# Fitting a minibinder to a GIY-YIG domain-containing protein

How can a small protein cover a surface where greasy side chains, charged groups and exposed backbone lie side by side? Burying nonpolar atoms is usually rewarding, but polar groups that lose their water need new partners. A site on a bacterial GIY-YIG domain-containing protein poses this problem across a helix, a strand edge and nearby loops.

Target sequence: MYFIYILQSLKDQRTYVGYTDNVERRLIQHNSGYVRSTKHRIPFKLVFTEEFEIPAEAKRRELYWKSGAGRRQLKEYFDK

Starting binder, 80 residues: QVIRIRRKGPNPLYILIYEVDENGRERLIYAFGVKAKRPKLSEEEAEELFREHLGYVRQEISEEAFRRLRALFFEPLVHQ

Predicted starting complex, target first:
């Protein structure tokens, strides 16, 4: 199984989109400061995930959430 | 809100926090790891070590859940 995951920084309230085969391990890596791109924004909470059997599908979905359209959808989610 | 807390390992110590729905299904909402330089810490040292995460976690869960987290989390670090 492959996952995209959406995190929200509890420090700056902005999101991060990622891809993994193990969400628990990856969230721990982020919040432990082991991920260079996010280490200055920890800690993060997990907002949601999407599960895929095929890694290429997860990658396409990751690109969507990183796109302008995906960011607008995330903004609507948080504005609820 | 029903919260389930799991811990893994003695060093690093990992804490995983799940929200539990009415059907008993778990959804990971927060996770972090803590690495102690020594096996036994005072309560003050343990709180200082976890300060960054405890402040934010306190805002995301109930006071009762937070007290339970603190008891489960600090016992092996503070007591023999």
């Amino acid at each position: 199984m492959y996952f995209i995951y959406i995190l929200q920084s509890l420090k700056d309230q902005r999101t991060y989109v990622g891809y993994t085969d193990n969400v628990e391990r990856r969230l721990i890596q982020h919040n432990s400061g082991y991920v260079r791109s996010t280490k200055h924004r920890i800690p993060f909470k997990l907002v949601f995930t999407e599960e895929f059997e095929i890694p290429a599908e997860a990658k396409r979905r990751e690109l969507y959430w990183k796109s302008g359209a995906g960011r607008r959808q995330l903004k609507e989610y948080f504005d609820k | 809100q029903v919260i389930r807390i799991r811990r893994k390992g003695p060093n690093p110590l990992y804490i995983l926090i799940y929200e539990v729905d009415e059907n008993g299904r778990e959804r990971l909402i927060y996770a972090f790891g803590v690495k102690a330089k020594r096996p036994k810490l005072s309560e003050e040292e343990a709180e200082e070590l976890f300060r960054e995460h405890l402040g934010y976690v306190r805002q995301e869960i109930s006071e009762e859940a937070f007290r339970r987290l603190r008891a489960l989390f600090f016992e092996p670090l503070v007591h023999q």

All structures and binding changes here come from a computational model that evaluates predicted interfaces, and none is measured. Each trial mutates the working design, the highest-ranked binder so far, and is compared with it.

## The binder's third strand

Trial 1. What does Ala31Leu do to the predicted interaction?

Result: It gets much weaker. Binder Ala31 rests against target Leu27 while its backbone hydrogen-bonds to target Asn31. With leucine, the model finds no reliable binding arrangement, suggesting too little room for a larger side chain.

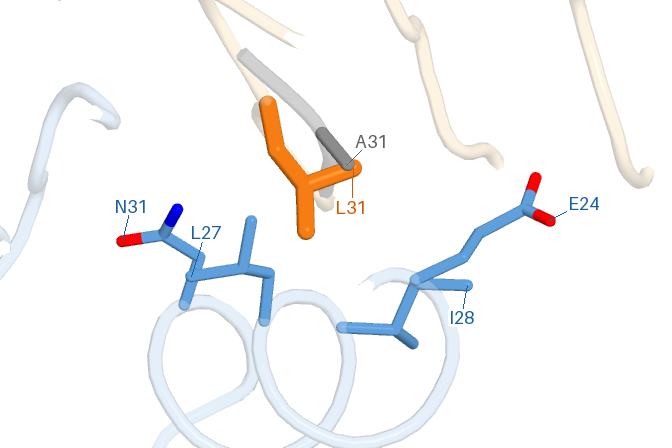
Ala31Leu, with the old side chain in gray, the new one in orange and target Glu24, Leu27, Ile28 and Asn31 in blue. Only one of the repeated predictions is pictured each time, with dashes for its possible hydrogen bonds; the text goes by what most predictions agree on, which may be fewer bonds.

Trial 2. How does Leu28Phe fare?

Result: The variant is expected to be a far weaker binder. Binder Leu28 nestles among target Val23, Glu24, Leu27 and Leu46. Phenylalanine is also nonpolar, but the binder's placement becomes uncertain, perhaps because a rigid ring fits this hollow poorly.

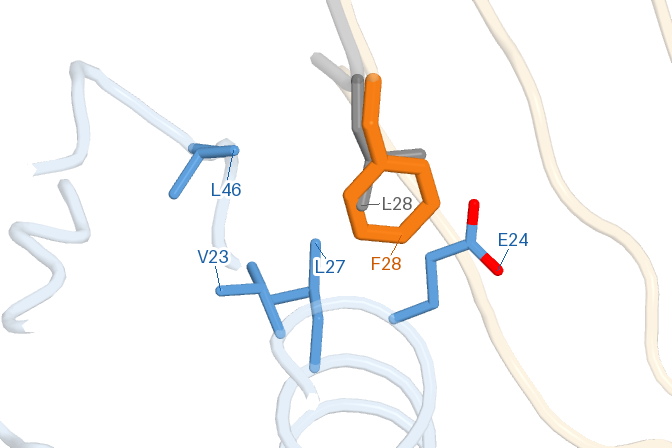
Leu28Phe beside target Val23, Glu24, Leu27 and Leu46.

Trial 3. What follows from Leu28Tyr/Ile29Phe?

Result: The pair is computed to be highly unfavorable. Binder Ile29 makes a backbone hydrogen bond with the backbone of target Leu46, next to the Leu28 hollow. No dependable complex emerges, and either ring could be disturbing this strand pairing.

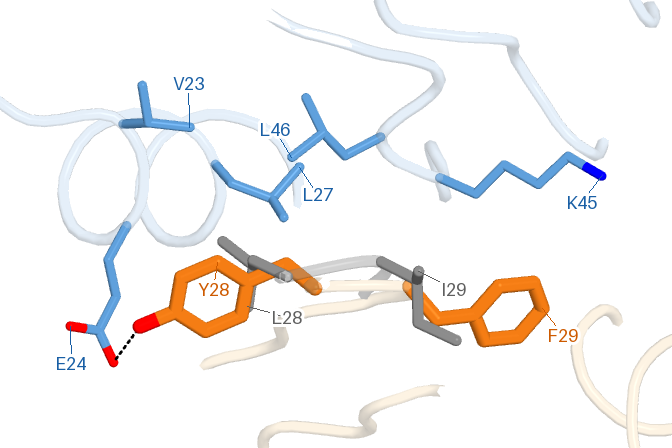
Leu28Tyr/Ile29Phe near target Val23, Glu24, Leu27, Lys45 and Leu46.

Trial 4. How does Leu28Ala compare?

Result: It underperforms in silico, though less severely than phenylalanine. The docking is again unclear. Alanine probably leaves empty the space that leucine fills.

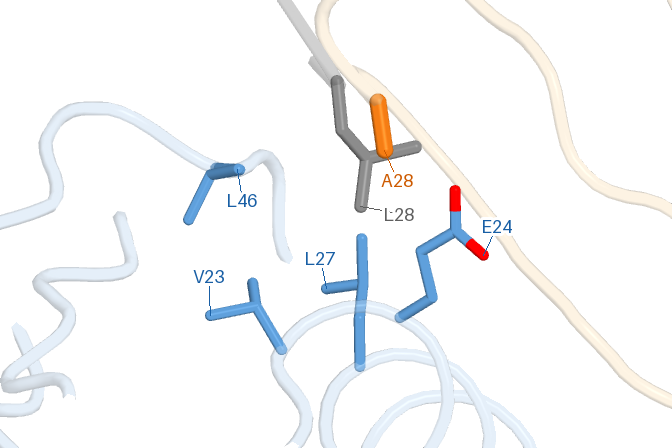
Leu28Ala with target Val23, Glu24, Leu27 and Leu46.

## The binder's helix and sheet

Trial 5. What is the effect of His53Tyr/Tyr56Arg in the helix?

Result: The modelled interaction gets far weaker. Binder His53 only grazes target Asn31 and Pro43, while Tyr56 covers target Leu10 and Pro43. The variant cannot be placed reliably, and neither mutation can be blamed alone.

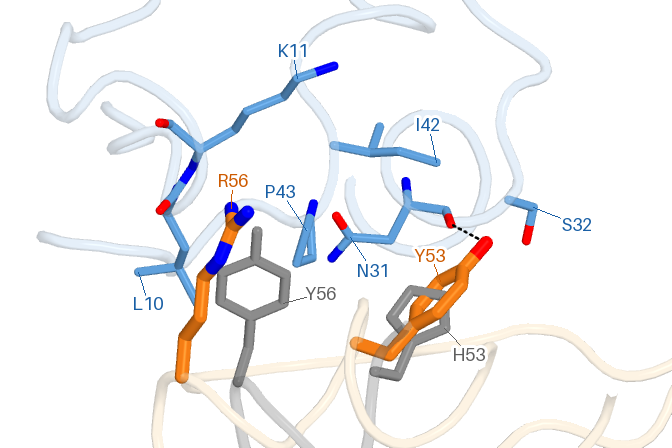
His53Tyr/Tyr56Arg near target Leu10, Lys11, Asn31 and Pro43.

Trial 6. And Glu52Ile/Glu60Arg, also in the helix?

Result: This pair is predicted to be harmful. Binder Glu52 has no lasting target contact, whereas Glu60 forms a salt bridge with target Lys45. Arginine might repel that lysine, but there is no trustworthy complex to confirm it.

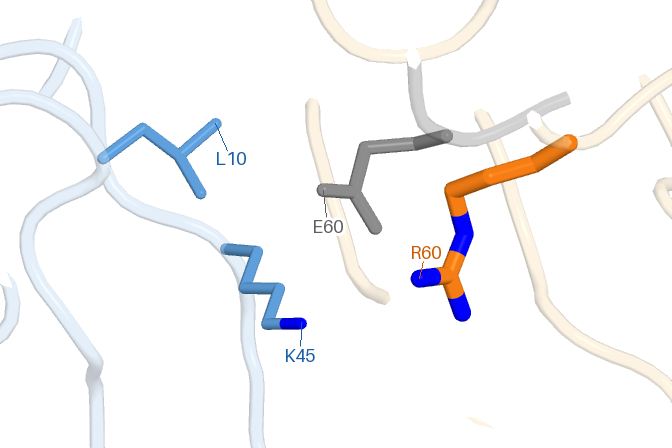
Glu60Arg, overlaid on the working design's bound position, with target Leu10 and Lys45.

Trial 7. What happens with Leu16Asp/Leu28Pro?

Result: A much weaker binder is expected, with no well-defined docking. Both leucines touch target Glu24, Leu16 from the second strand. Aspartate would bring like charges together, and proline tends to distort strands, so either could be responsible.

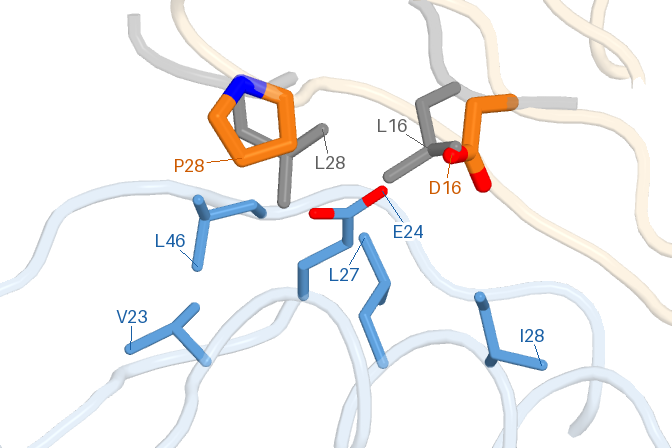
Leu16Asp/Leu28Pro among target Val23, Glu24, Leu27, Ile28 and Leu46.

Trial 8. How does Glu60Ile fare?

Result: It outperforms in silico and joins the working design. The salt bridge gives way to packing against target Leu10 and Lys45, and binder Ala31 gains contact with target Ile28. Exposed salt bridges often contribute little, so covering leucine and the lysine's hydrocarbon stem may be worth more.

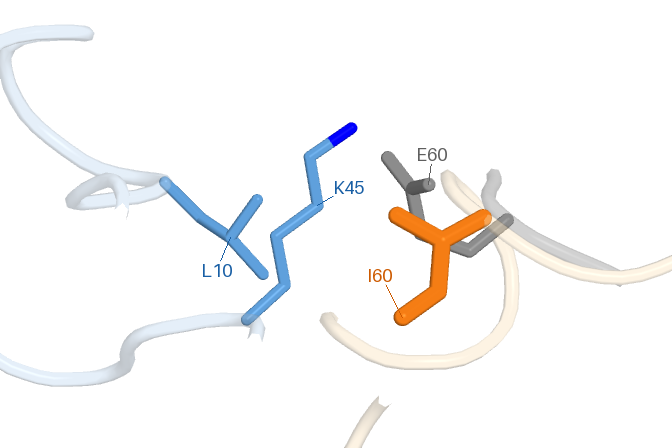
Glu60Ile beside target Leu10 and Lys45.

## The target's strand edge and its surroundings

Trial 9. What does Leu28Asn do?

Result: It is computed to be strongly unfavorable. Leucine's packing with target Glu24, Leu27 and Leu46 gives way to an unresolved interface. Asparagine is roughly similar in shape but polar, which suggests that this hollow needs hydrocarbon as well as fit.

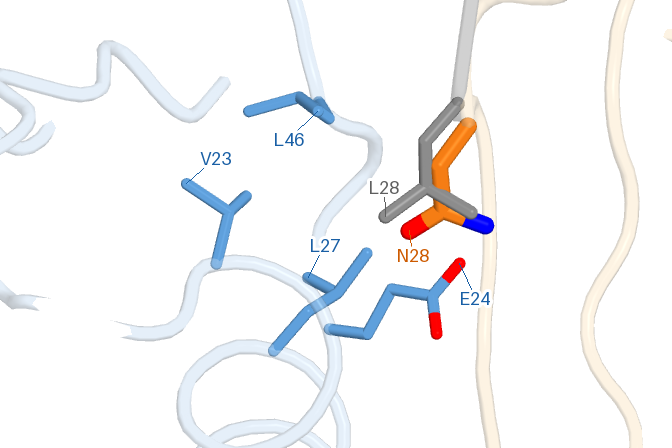
Leu28Asn with target Val23, Glu24, Leu27 and Leu46.

Trial 10. How does Ile29Tyr/Gly33Leu compare?

Result: The modelled interaction weakens. Binder Tyr29 keeps the backbone bond to target Leu46 and adds packing with target Lys45. Binder Leu33 leans on target Ile28, which glycine scarcely reaches. These added contacts do not explain the decline.

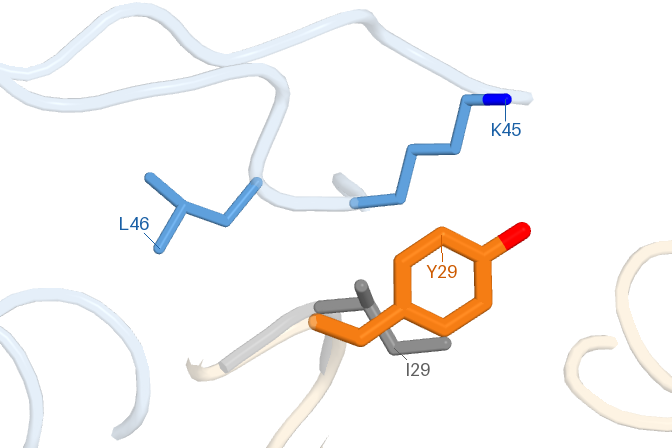
Ile29Tyr beside target Lys45 and Leu46.

Trial 11. What about Tyr56Arg alone?

Result: The variant is expected to be a weaker binder. Arginine keeps tyrosine's contact with target Pro43 but loses target Leu10, while binder Tyr30 gains contact with target Asn31. In this setting, reduced cover of Leu10 may be the cost.

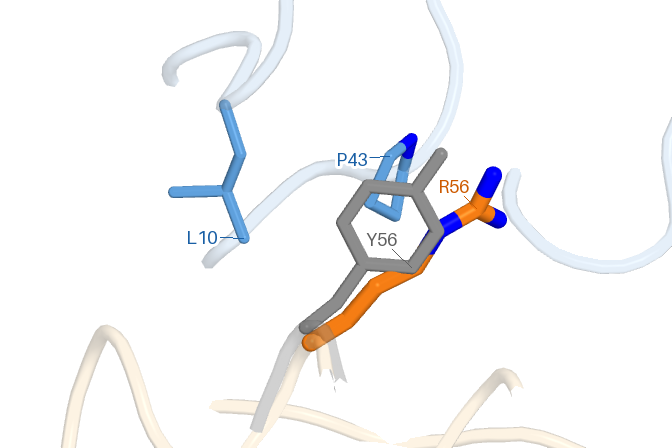
Tyr56Arg near target Leu10 and Pro43.

Trial 12. What follows from Tyr30His?

Result: It is predicted to be very harmful. From the third strand, binder Tyr30 lies across target Pro43, Phe44 and Lys45. With histidine the complex is poorly defined, possibly because the smaller, more polar ring covers this stretch less well.

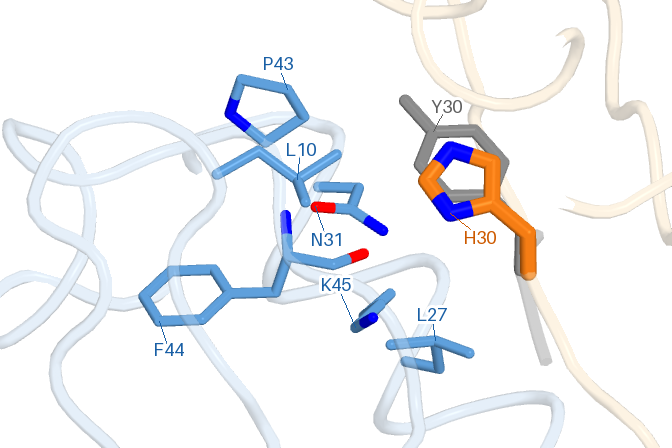
Tyr30His among target Leu10, Leu27, Asn31, Pro43, Phe44 and Lys45.

Trial 13. What is the effect of Arg27Phe/Lys35Met?

Result: The pair is predicted to be harmless but no real help, and is not kept. Binder Arg27 hydrogen-bonds to the backbone of target Val47, whereas phenylalanine lies against target Leu46, Val47 and Phe48. In a binder loop, Met35 settles on target Tyr34, which lysine only brushes. The new packing may simply offset the lost bond.

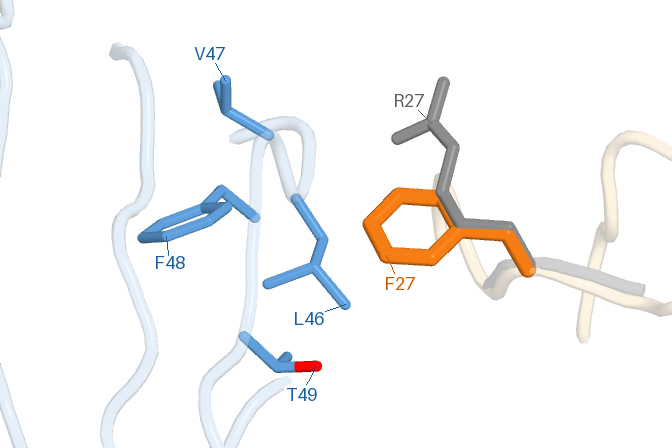
Arg27Phe alongside target Leu46, Val47, Phe48 and Thr49.

## The face of the target's helix

Trial 14. How does Leu16His/Lys37Trp fare?

Result: It underperforms badly in silico, with no settled binding mode. Binder Leu16 rests against target Glu24, while Lys37, in a binder loop, has no steady partner. That makes position 16 the likelier cause, though the mutations are not separated.

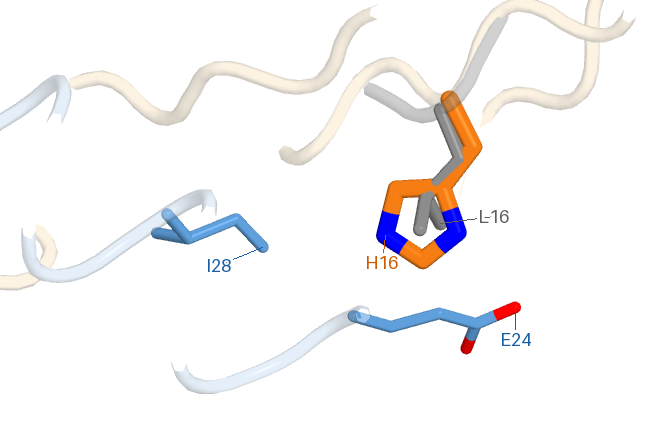
Leu16His near target Glu24 and Ile28.

Trial 15. What happens with Tyr18Leu/Ala31Leu?

Result: The modelled interaction gets far weaker, and its geometry becomes uncertain. Leucine cannot make the hydrogen bond from binder Tyr18, on the second strand, to target Glu24. However, Ala31Leu alone causes a large drop in trial 1, so the tyrosine's importance remains unknown.

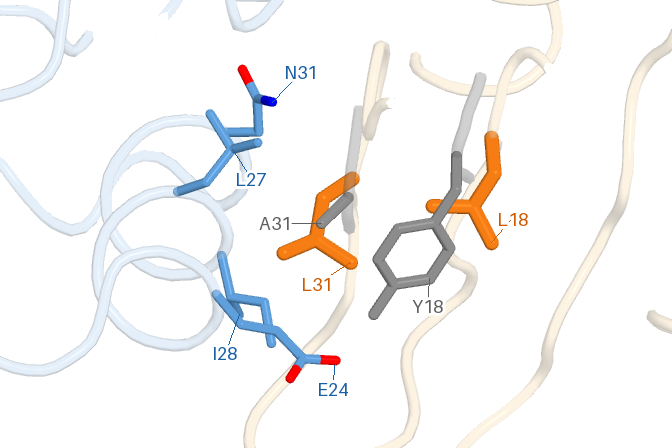
Tyr18Leu/Ala31Leu with target Glu24, Leu27, Ile28 and Asn31.

Trial 16. And Ala31Asn?

Result: A far weaker binder is expected. Alanine's methyl group tucks against target Leu27 and Ile28, while asparagine yields no convincing complex. Since polar and nonpolar replacements both suffer, size is the probable constraint.

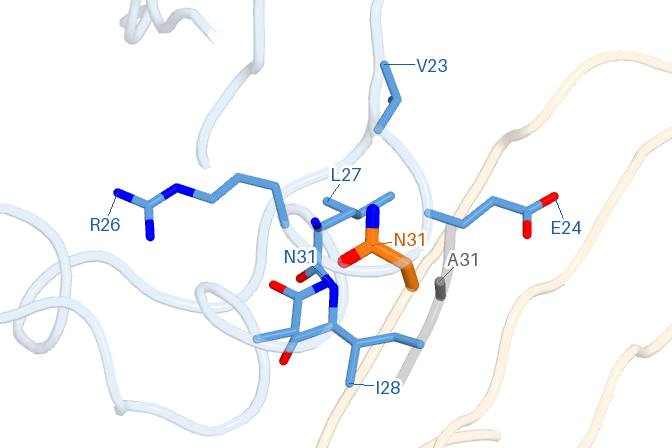
Ala31Asn, overlaid on the working design's bound position, near target Glu24, Leu27, Ile28 and Asn31.

## The target's loops and the end of its helix

Trial 17. What does Tyr56Lys/Ile60Lys do?

Result: The pair is computed to be very unfavorable. Binder Tyr56 and Ile60 together cover target Leu10, Pro43 and Lys45, and the variant has no clear docking. The lysines may sacrifice nonpolar packing while adding positive charge near target Lys11 and Lys45.

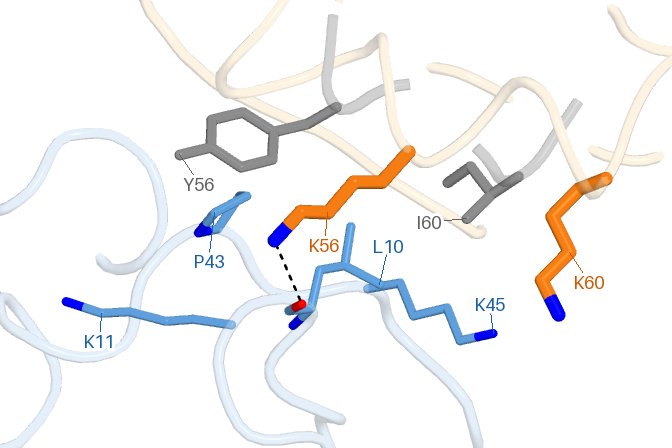
Tyr56Lys/Ile60Lys near target Leu10, Lys11, Pro43 and Lys45.

Trial 18. How does Gly33Lys/Tyr56Arg compare?

Result: The modelled interaction gets stronger, and both mutations enter the working design. Binder Lys33 reaches target Ile28. Arg56 retains tyrosine's contacts with target Leu10 and Pro43, adds target Lys11 and hydrogen-bonds to the Leu10 backbone. Binder Tyr30 gains contact with target Asn31, while Ile60 loses target Leu10. Since Tyr56Arg alone underperforms, Lys33 appears to make the difference, perhaps by shifting how the binder sits. It is untested without the arginine.

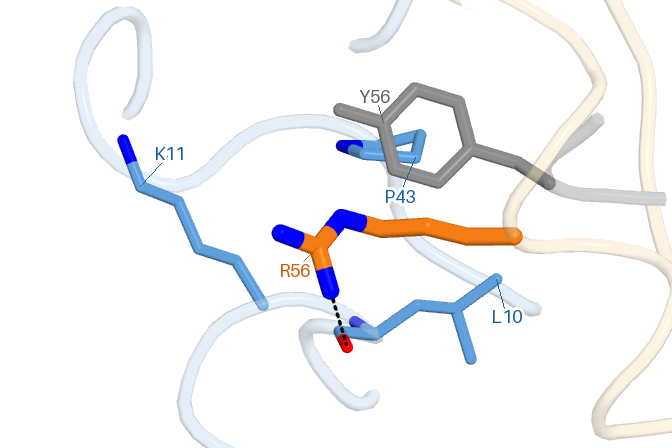
Tyr56Arg beside target Leu10, Lys11 and Pro43.

Trial 19. What follows from Phe32Thr in the third strand?

Result: It is predicted to be helpful and is kept. Both side chains only skim target Ile28 and Asn31, so local contacts do not explain the gain. Elsewhere, binder Gln59 gains a hydrogen bond to the backbone of target Leu10, Ile60 regains its Leu10 contact, and Lys33 leaves target Ile28. The effect may therefore be indirect.

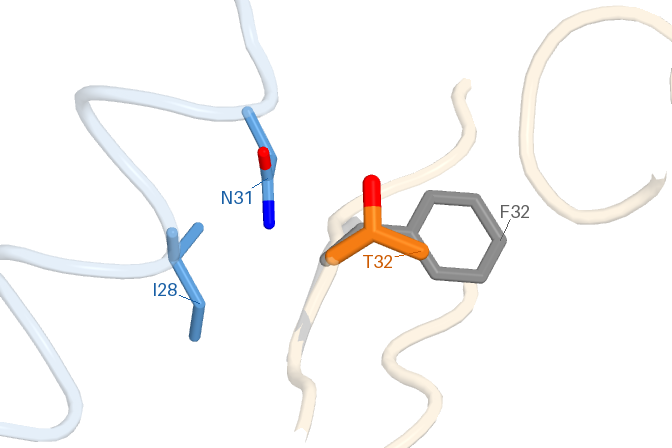
Phe32Thr near target Ile28 and Asn31.

## The whole interface

The best design overall carries Phe32Thr/Gly33Lys/Tyr56Arg/Glu60Ile. It is expected to be a much stronger binder than the starting design, and its interface is predicted with confidence.

Final sequence: QVIRIRRKGPNPLYILIYEVDENGRERLIYATKVKAKRPKLSEEEAEELFREHLGRVRQIISEEAFRRLRALFFEPLVHQ

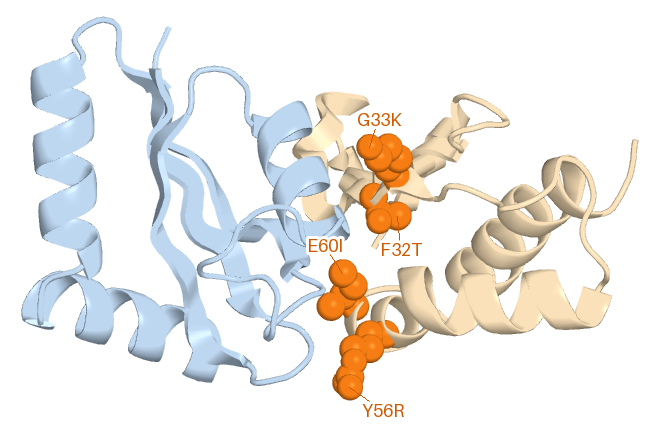
The final complex, with the target in pale blue, the binder in pale orange and side chains that differ from the start as orange spheres.

The predictions favor a closely fitted third strand on the binder: leucine at 28 in the hollow by target Leu27 and Leu46, backbone pairing from Ile29 to target Leu46, tyrosine at 30 over target Pro43 and Phe44, and a small alanine at 31 against the target's helix. Around this core, binder Lys8 forms a salt bridge with target Glu24, Leu16 rests on that same glutamate, and Tyr14 covers target Ile28.

On the binder's helix, they favor nonpolar isoleucine at 60 against target Leu10 and Lys45, with Arg56 and Gln59 bonding to the Leu10 backbone. Arginine at 56 is favored only alongside Lys33, and in that setting threonine is preferred to phenylalanine at 32.

The predictions argue against enlarging binder position 31, putting aromatic, tiny or polar residues at 28, and placing histidine at 30. Paired mutations also hint against polar residues at 16 and positive charge at 60.